Designing a nanobody against a peptidase A2 domain-containing protein

Target, a peptidase A2 domain-containing protein from the Parcubacteria group (possibly one domain of it): MKFQYWTASGVLDTRGKMVKRPMLEVEFVDKDGIKTNAVGLIDSGADTTMLNIQYADSLGIKLDEKNTRNILGVGNGTVRVYVSRFRFKIKRMEGGEIEVPAWYVDSNNVDILLGQEVFFELFKIKFEKDHGVFELSQVKK

Starting nanobody (VHH): QVQLQESGGGLVQPGGSLRLSCAASGSISSINIVGWYRQPPGKQREWVATILGNGEAYYADSVKGRFAISRDNAKNTVYLQMNDLKPEDTAVYYCNARRRGGTSWGQGTQVTVSS

Folding the sequences together gives this model.
Amino acid sequence: MKFQYWTASGVLDTRGKMVKRPMLEVEFVDKDGIKTNAVGLIDSGADTTMLNIQYADSLGIKLDEKNTRNILGVGNGTVRVYVSRFRFKIKRMEGGEIEVPAWYVDSNNVDILLGQEVFFELFKIKFEKDHGVFELSQVKK
Amino acid sequence: QVQLQESGGGLVQPGGSLRLSCAASGSISSINIVGWYRQPPGKQREWVATILGNGEAYYADSVKGRFAISRDNAKNTVYLQMNDLKPEDTAVYYCNARRRGGTSWGQGTQVTVSS
């Protein structure tokens, strides 16, 4: 299934063109039973899916201080993450809920990153940025 | 804990416009995930729009191109500009802020779109 690249508002590349990113719209049901939409960056450079920690309460995730690790931040030292899970559906794609391991991070620079662990094993992902699209195809195993 | 209060609801004819406000009792500058939801008569509460701390915004398909979410951190307020209103937009509208320590909801404001 093909999806459009998303224009990153107010961000220019070195040629002065607007940056476009492979963003995937996802749906989840929060702890109050309300269907919520968000967008995740498909990030082949991320080992594990990451979410802003501010999603945790609405997802019904109880962050465990004993289940943390430190990971390397871009251009900085380490950042602390809480290890948990993320359950979601891909908008416009048929199929059930997907559950992936996830790191919850207290950083204003992170919303949702869809990383290598599990998510990249469920789909063949084809990036065609020259056409402004990417494609997800389910891997049956 | 932040308290949220919606305002700006009312009765409007189809094709009309309303601007909803969501005033917070404290600073929202650290709150990255703020949204609008609505509950139509006899239906479950549904997502409408979200604005992130960096100003990026996302919309439900039913409102794309008609609604615009914005935030003014200096005034601790989030707005929903609703244009080209339709009868199916009739609902109680709620704002929501997601925080590490808990999710806050407003009390809601009624929007009625009727001829």

The site spans the target's helical stretch from I53 to S58, strand residues I34 to V39, and loop residues including W6, D106 and D111. The binder meets it with all three CDR loops and part of its framework. Residues are numbered sequentially along each chain, not by an antibody scheme.

All structures and binding outcomes here are computed, not measured. Each mutant is built from the reference, the best design so far, and compared with it. Mutations are always in the binder.

Is binding lost with N32->H?

Prediction: Yes, binding declines sharply. In CDR1, N32 hydrogen bonds through its backbone to target Q54. With histidine, the binder cannot be placed reliably. Histidine has the same backbone, so the original contact does not explain the loss.

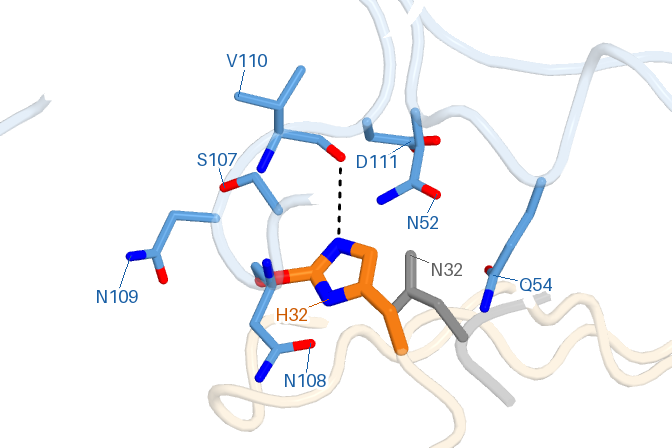
N32->H beside target Q54 and N108, with the old side chain gray, the new one orange and target residues blue. In every panel, a dashed line is a polar contact in that particular model; the text follows the consensus of the predictions, so the two can differ.

Does L52->A disrupt the binder's association with the target?

Prediction: No, association is essentially unaffected. Alanine at this CDR2 position still rests against target D111, and binder R100 gains a salt bridge to target D106. Leucine's extra bulk seems dispensable, but the reference stays.

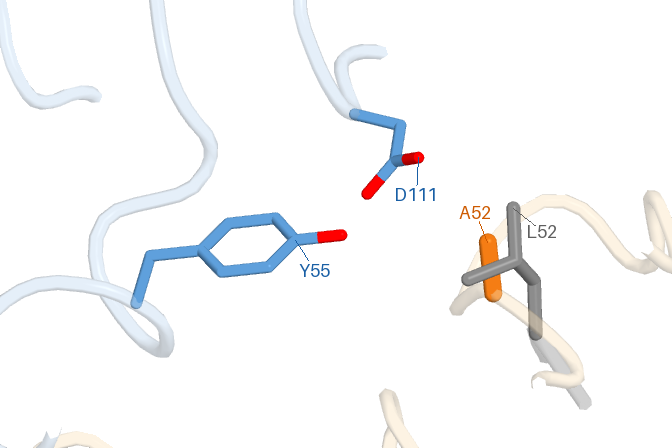
L52->A with target Y55 and D111.

Is the effect of Y58->M on affinity positive, negative, or null?

Prediction: Strongly negative. In CDR2, Y58 lies against target W6 and V39, whereas the mutant has no dependable binding position. Methionine is hydrophobic too, so that property alone appears insufficient.

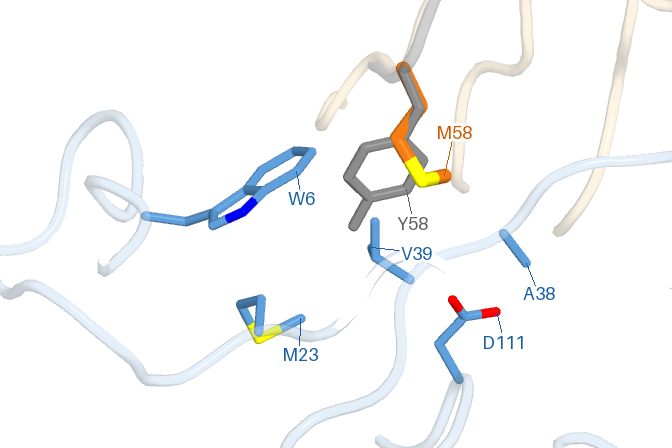
Y58->M laid onto the earlier design's pose, near target W6, A38 and V39.

Is binding lost with I33->V?

Prediction: Yes, binding declines steeply. I33 in CDR1 nestles against target N52, Q54 and Y55, and with valine no convincing complex forms. Valine is just one carbon smaller, which suggests that this spot needs isoleucine's full reach.

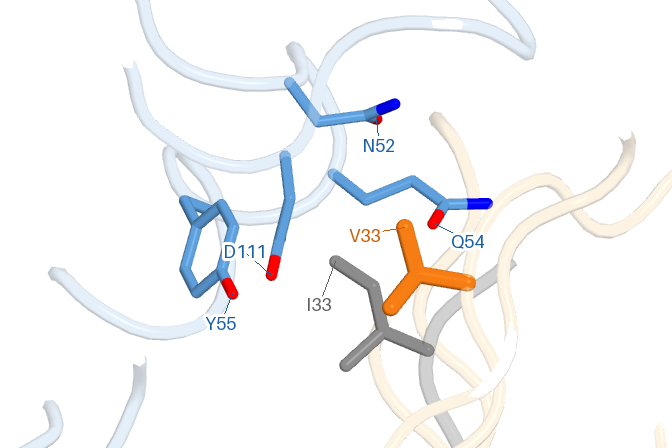
I33->V with target N52, Q54 and Y55.

Do Y58->R and R98->S together disrupt association?

Prediction: Yes, association is severely disrupted, and the binder's placement becomes uncertain. One mutation introduces a charge where tyrosine met the hydrophobic target residues W6 and V39. The other removes a CDR3 arginine that hydrogen bonds to target T36 and S58 and leans on Y55. This mutant cannot separate their effects.

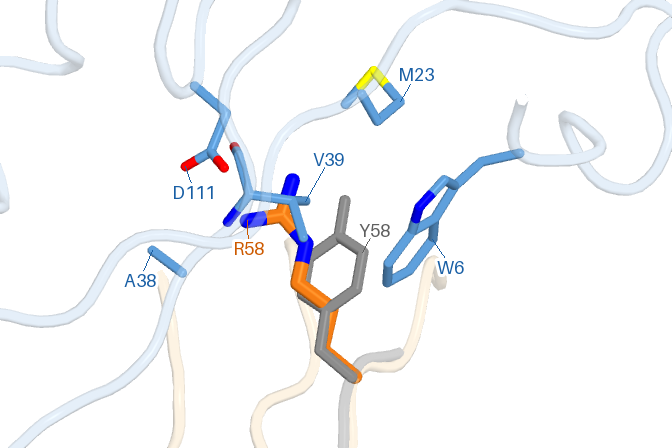
Y58->R laid onto the earlier design's pose, near target W6 and V39.

Is the combined effect of Y59->F and R100->W on affinity positive, negative, or null?

Prediction: Strongly negative. In CDR3, R100 touches target I53, hydrogen bonds to Y82 and forms a salt bridge with E65; tryptophan holds no lasting contact. CDR2 position 59, previously clear of the target, now grazes its W6 and S9. The binder shifts, picking up some contacts but losing those from S30, I33 and R45 to target Q54, Y55 and I34, respectively. Losing the arginine is a plausible cause, though it is not isolated.

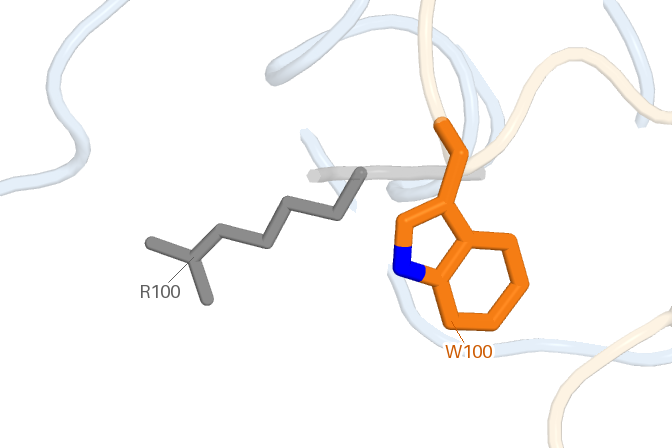
R100->W with the old binder laid onto the new pose, and no target residue close enough to draw.

Is binding lost with Y58->L?

Prediction: No, it's gained. Leucine keeps the contacts with target W6 and V39 and adds A38. Given the methionine result, its compact, branched shape may be what suits this patch. Elsewhere, binder R100 pairs with target D106, and binder D61 no longer sits near the like-charged target E25, although binder E56 loses its salt bridge to target R21. This mutant becomes the reference.

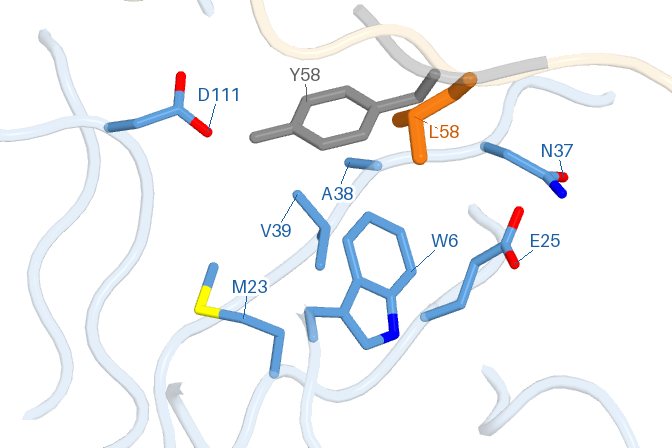
Y58->L with target W6, A38 and V39.

Does L52->T disrupt association?

Prediction: No, association is promoted. Threonine only brushes target D111, where leucine pressed against it. A small polar residue may be a better neighbor for an aspartate than leucine or alanine, although no new bond accounts for the gain. The reference now carries L58 and T52.

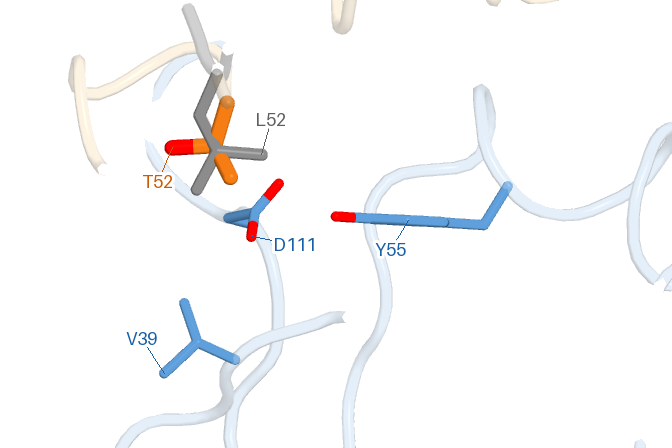
L52->T with target V39, Y55 and D111.

Is the effect of G102->E on affinity positive, negative, or null?

Prediction: Approximately null. At this CDR3 position, glycine and glutamate both just skim target D57, perhaps too loosely for the like charges to matter. Binder R98 gains contact with target Y55, and binder R100 with target E65, to no net benefit. Glycine stays.

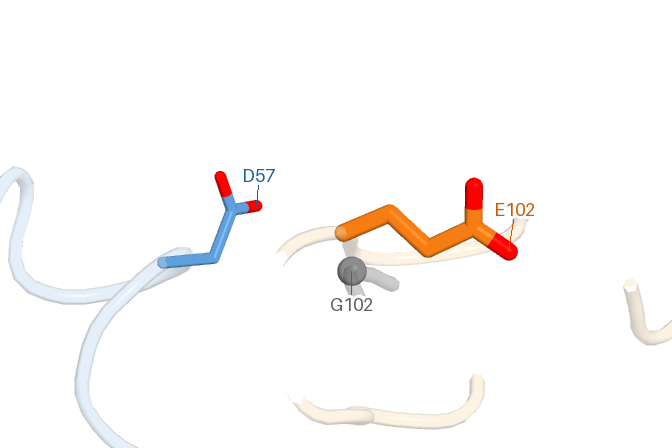
G102->E beside target D57.

Is binding lost with R100->Y?

Prediction: Yes, binding declines sharply. Tyrosine still meets target I53 but gives up arginine's hydrogen bond to target Y82 and salt bridge to D106. Together with the tryptophan mutant, this suggests that an aromatic ring cannot replace a long, positive side chain beside these acidic residues.

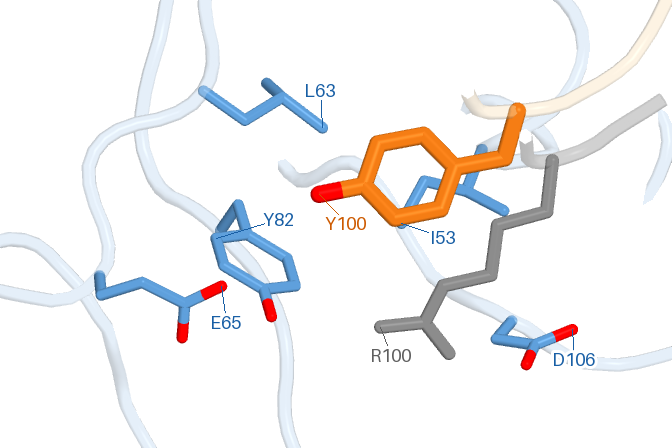
R100->Y with target I53, E65, Y82 and D106.

Does Y59->T disrupt association?

Prediction: No, association is about the same. Tyrosine only grazes target N37 and K91, and threonine makes no persistent contact, so there appears to be little to lose. The reference is unchanged.

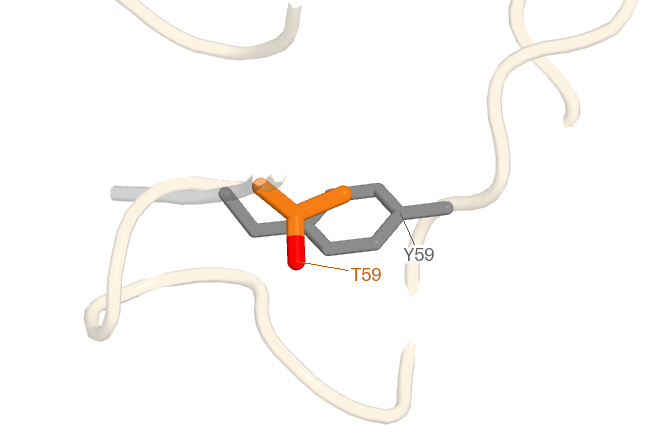
Y59->T, with no target residue close enough to draw.

Is the effect of R98->I on affinity positive, negative, or null?

Prediction: Negative. In the reference, R98 lies along target Q54 and S58. The shorter isoleucine keeps only Q54, so reach may matter here. Binder E56 also ends up near target D111, bringing two negative charges together.

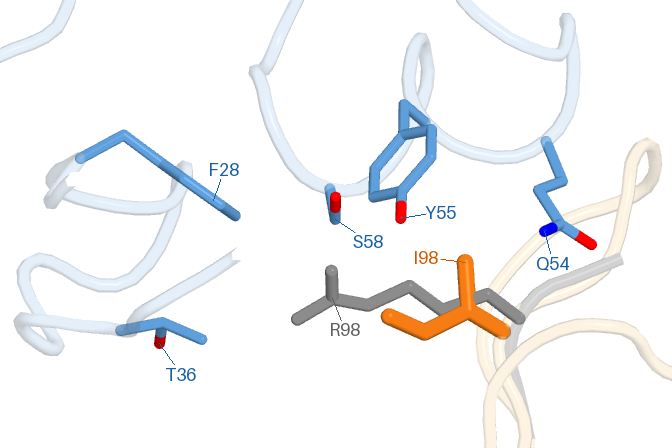
R98->I with target Q54, Y55 and S58.

Is binding lost with N32->K?

Prediction: No, it's preserved. In place of asparagine's hydrogen bond to target Q54, lysine bonds to Q54 through its backbone, hydrogen bonds to the backbone of target N108 and touches D111. Binder E56 again nears that aspartate. Lysine's flexibility may let it fit where histidine's ring, in the starting design, did not. With no net gain, N32 stays.

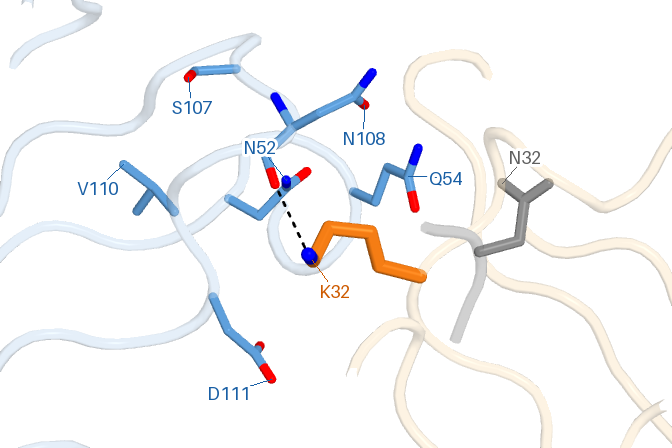
N32->K with target Q54, N108 and D111.

Does R98->S on its own disrupt association?

Prediction: Yes, association is disrupted. Serine scarcely reaches target Q54 and S58, and binder E56 once more approaches target D111. As with isoleucine, a shorter, uncharged side chain seems unable to cover the helix as arginine does.

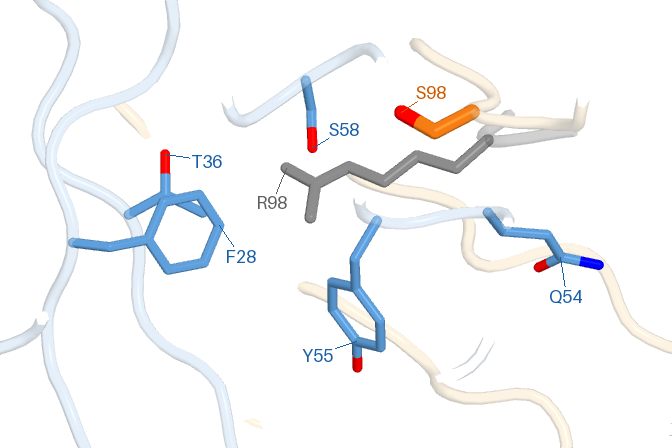
R98->S with target Q54, Y55 and S58.

Is the combined effect of G53->V and E56->Q on affinity positive, negative, or null?

Prediction: Positive. Both lie in CDR2. Where glycine had no stable contact, valine fits against target N52, N108 and D111, and its backbone hydrogen bonds to D111. Glutamine settles on target W6, which glutamate only brushed, and removes a negative charge that approached D111 in several mutants. Either mutation or both could be responsible, and both join the reference.

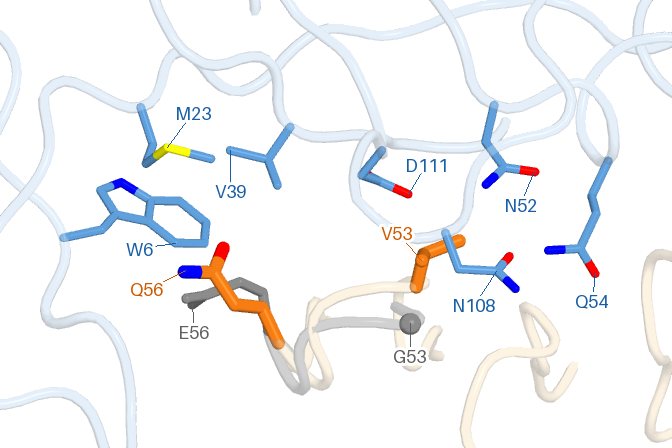
G53->V and E56->Q with target W6, N52, N108 and D111.

Is binding lost with G102->L?

Prediction: Yes, binding declines. Leucine, like glycine, makes only glancing contact with target D57, so the contacts offer no explanation. Glutamate was tolerated earlier, which argues against a strict need for glycine; an exposed hydrophobic group may be the problem.

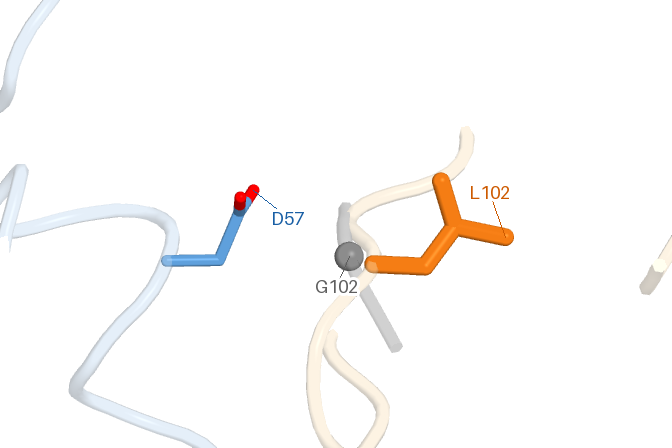
G102->L beside target D57.

Do T50->Y and L58->H together disrupt association?

Prediction: Yes, association is severely disrupted. In CDR2, T50 only skims target N37, while tyrosine contacts target A38 and hydrogen bonds to D111 and the V39 backbone. Histidine keeps target W6 and V39 but loses leucine's contacts with E25 and A38. CDR1 gains contacts, yet binder V53 loses its packing against target D111 and binder R98 against target Q54. The added hydrogen bonds apparently do not compensate, and neither mutation can be singled out.

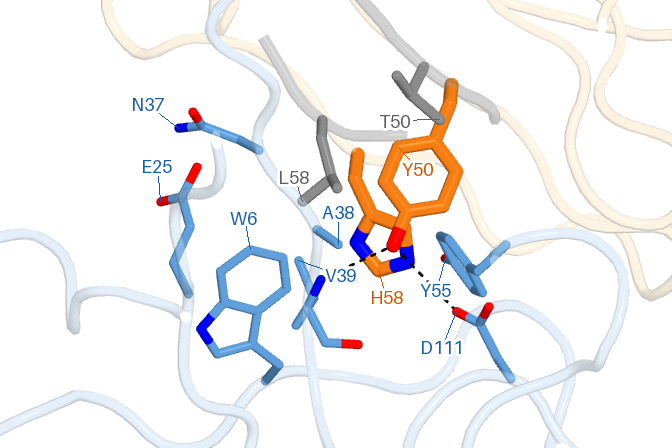
T50->Y and L58->H with target W6, E25, A38, V39 and D111.

With V53 and Q56 in place, is the effect of N32->K on affinity positive, negative, or null?

Prediction: Roughly null again. Lysine replaces asparagine's hydrogen bond to target Q54 with a backbone one and lies against target Q54 and N108. Binder S30 also bonds to target Q54, and binder V53 reaches target N109 and V110. These additions bring no clear advantage, and N32 stays.

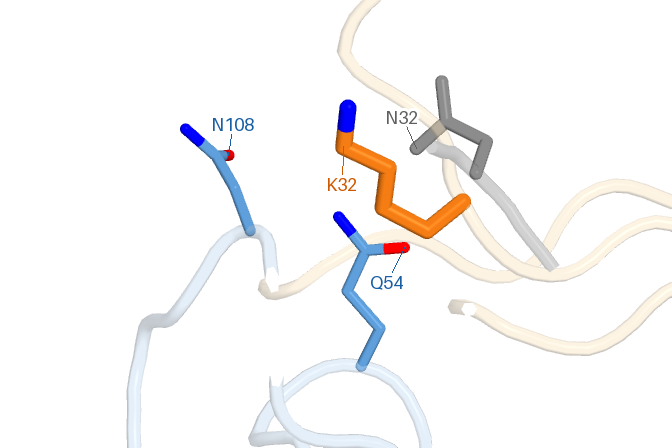
N32->K with target Q54 and N108.

The best design overall carries L52->T, G53->V, E56->Q and Y58->L, all in CDR2. It is predicted to bind far better than the starting nanobody, and its interface is modelled with confidence.

Final nanobody: QVQLQESGGGLVQPGGSLRLSCAASGSISSINIVGWYRQPPGKQREWVATITVNGQALYADSVKGRFAISRDNAKNTVYLQMNDLKPEDTAVYYCNARRRGGTSWGQGTQVTVSS

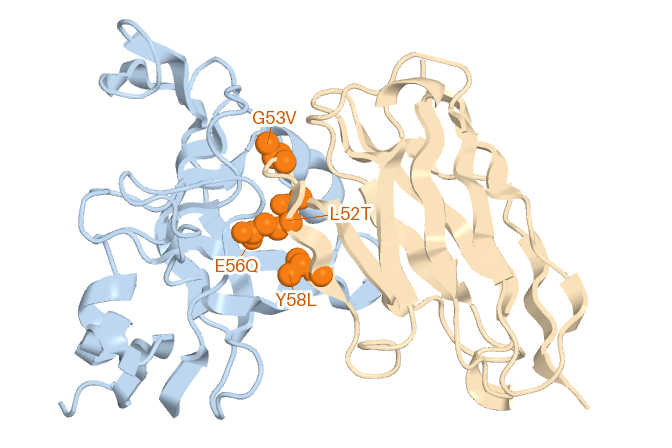
The whole final complex, with the target pale blue, the binder pale orange and the side chains that differ from the start as orange spheres.

What does this target want from a binder?

Around the target's helix, the predictions favor isoleucine at binder position 33 against Y55, arginine at 98 along Q54 to S58, and arginine at 100 reaching Y82 and a nearby acidic residue. Position 32 accepts asparagine or lysine beside target Q54. Binder T103 hydrogen bonds to target D57, and framework residues Y37, R45 and W47 cover the target strand from I34 to N37, though these four were never varied.

In CDR2, the predictions favor leucine at 58 on target W6, A38 and V39, a small polar threonine at 52 beside target D111, and the pair of valine at 53 and neutral glutamine at 56. Position 59 seems to contribute little.

They disfavor histidine at 32, valine at 33, methionine at 58, shorter uncharged residues at 98, aromatics at 100 and leucine at 102, as well as Y50 combined with H58. Added contacts do not by themselves improve predicted binding.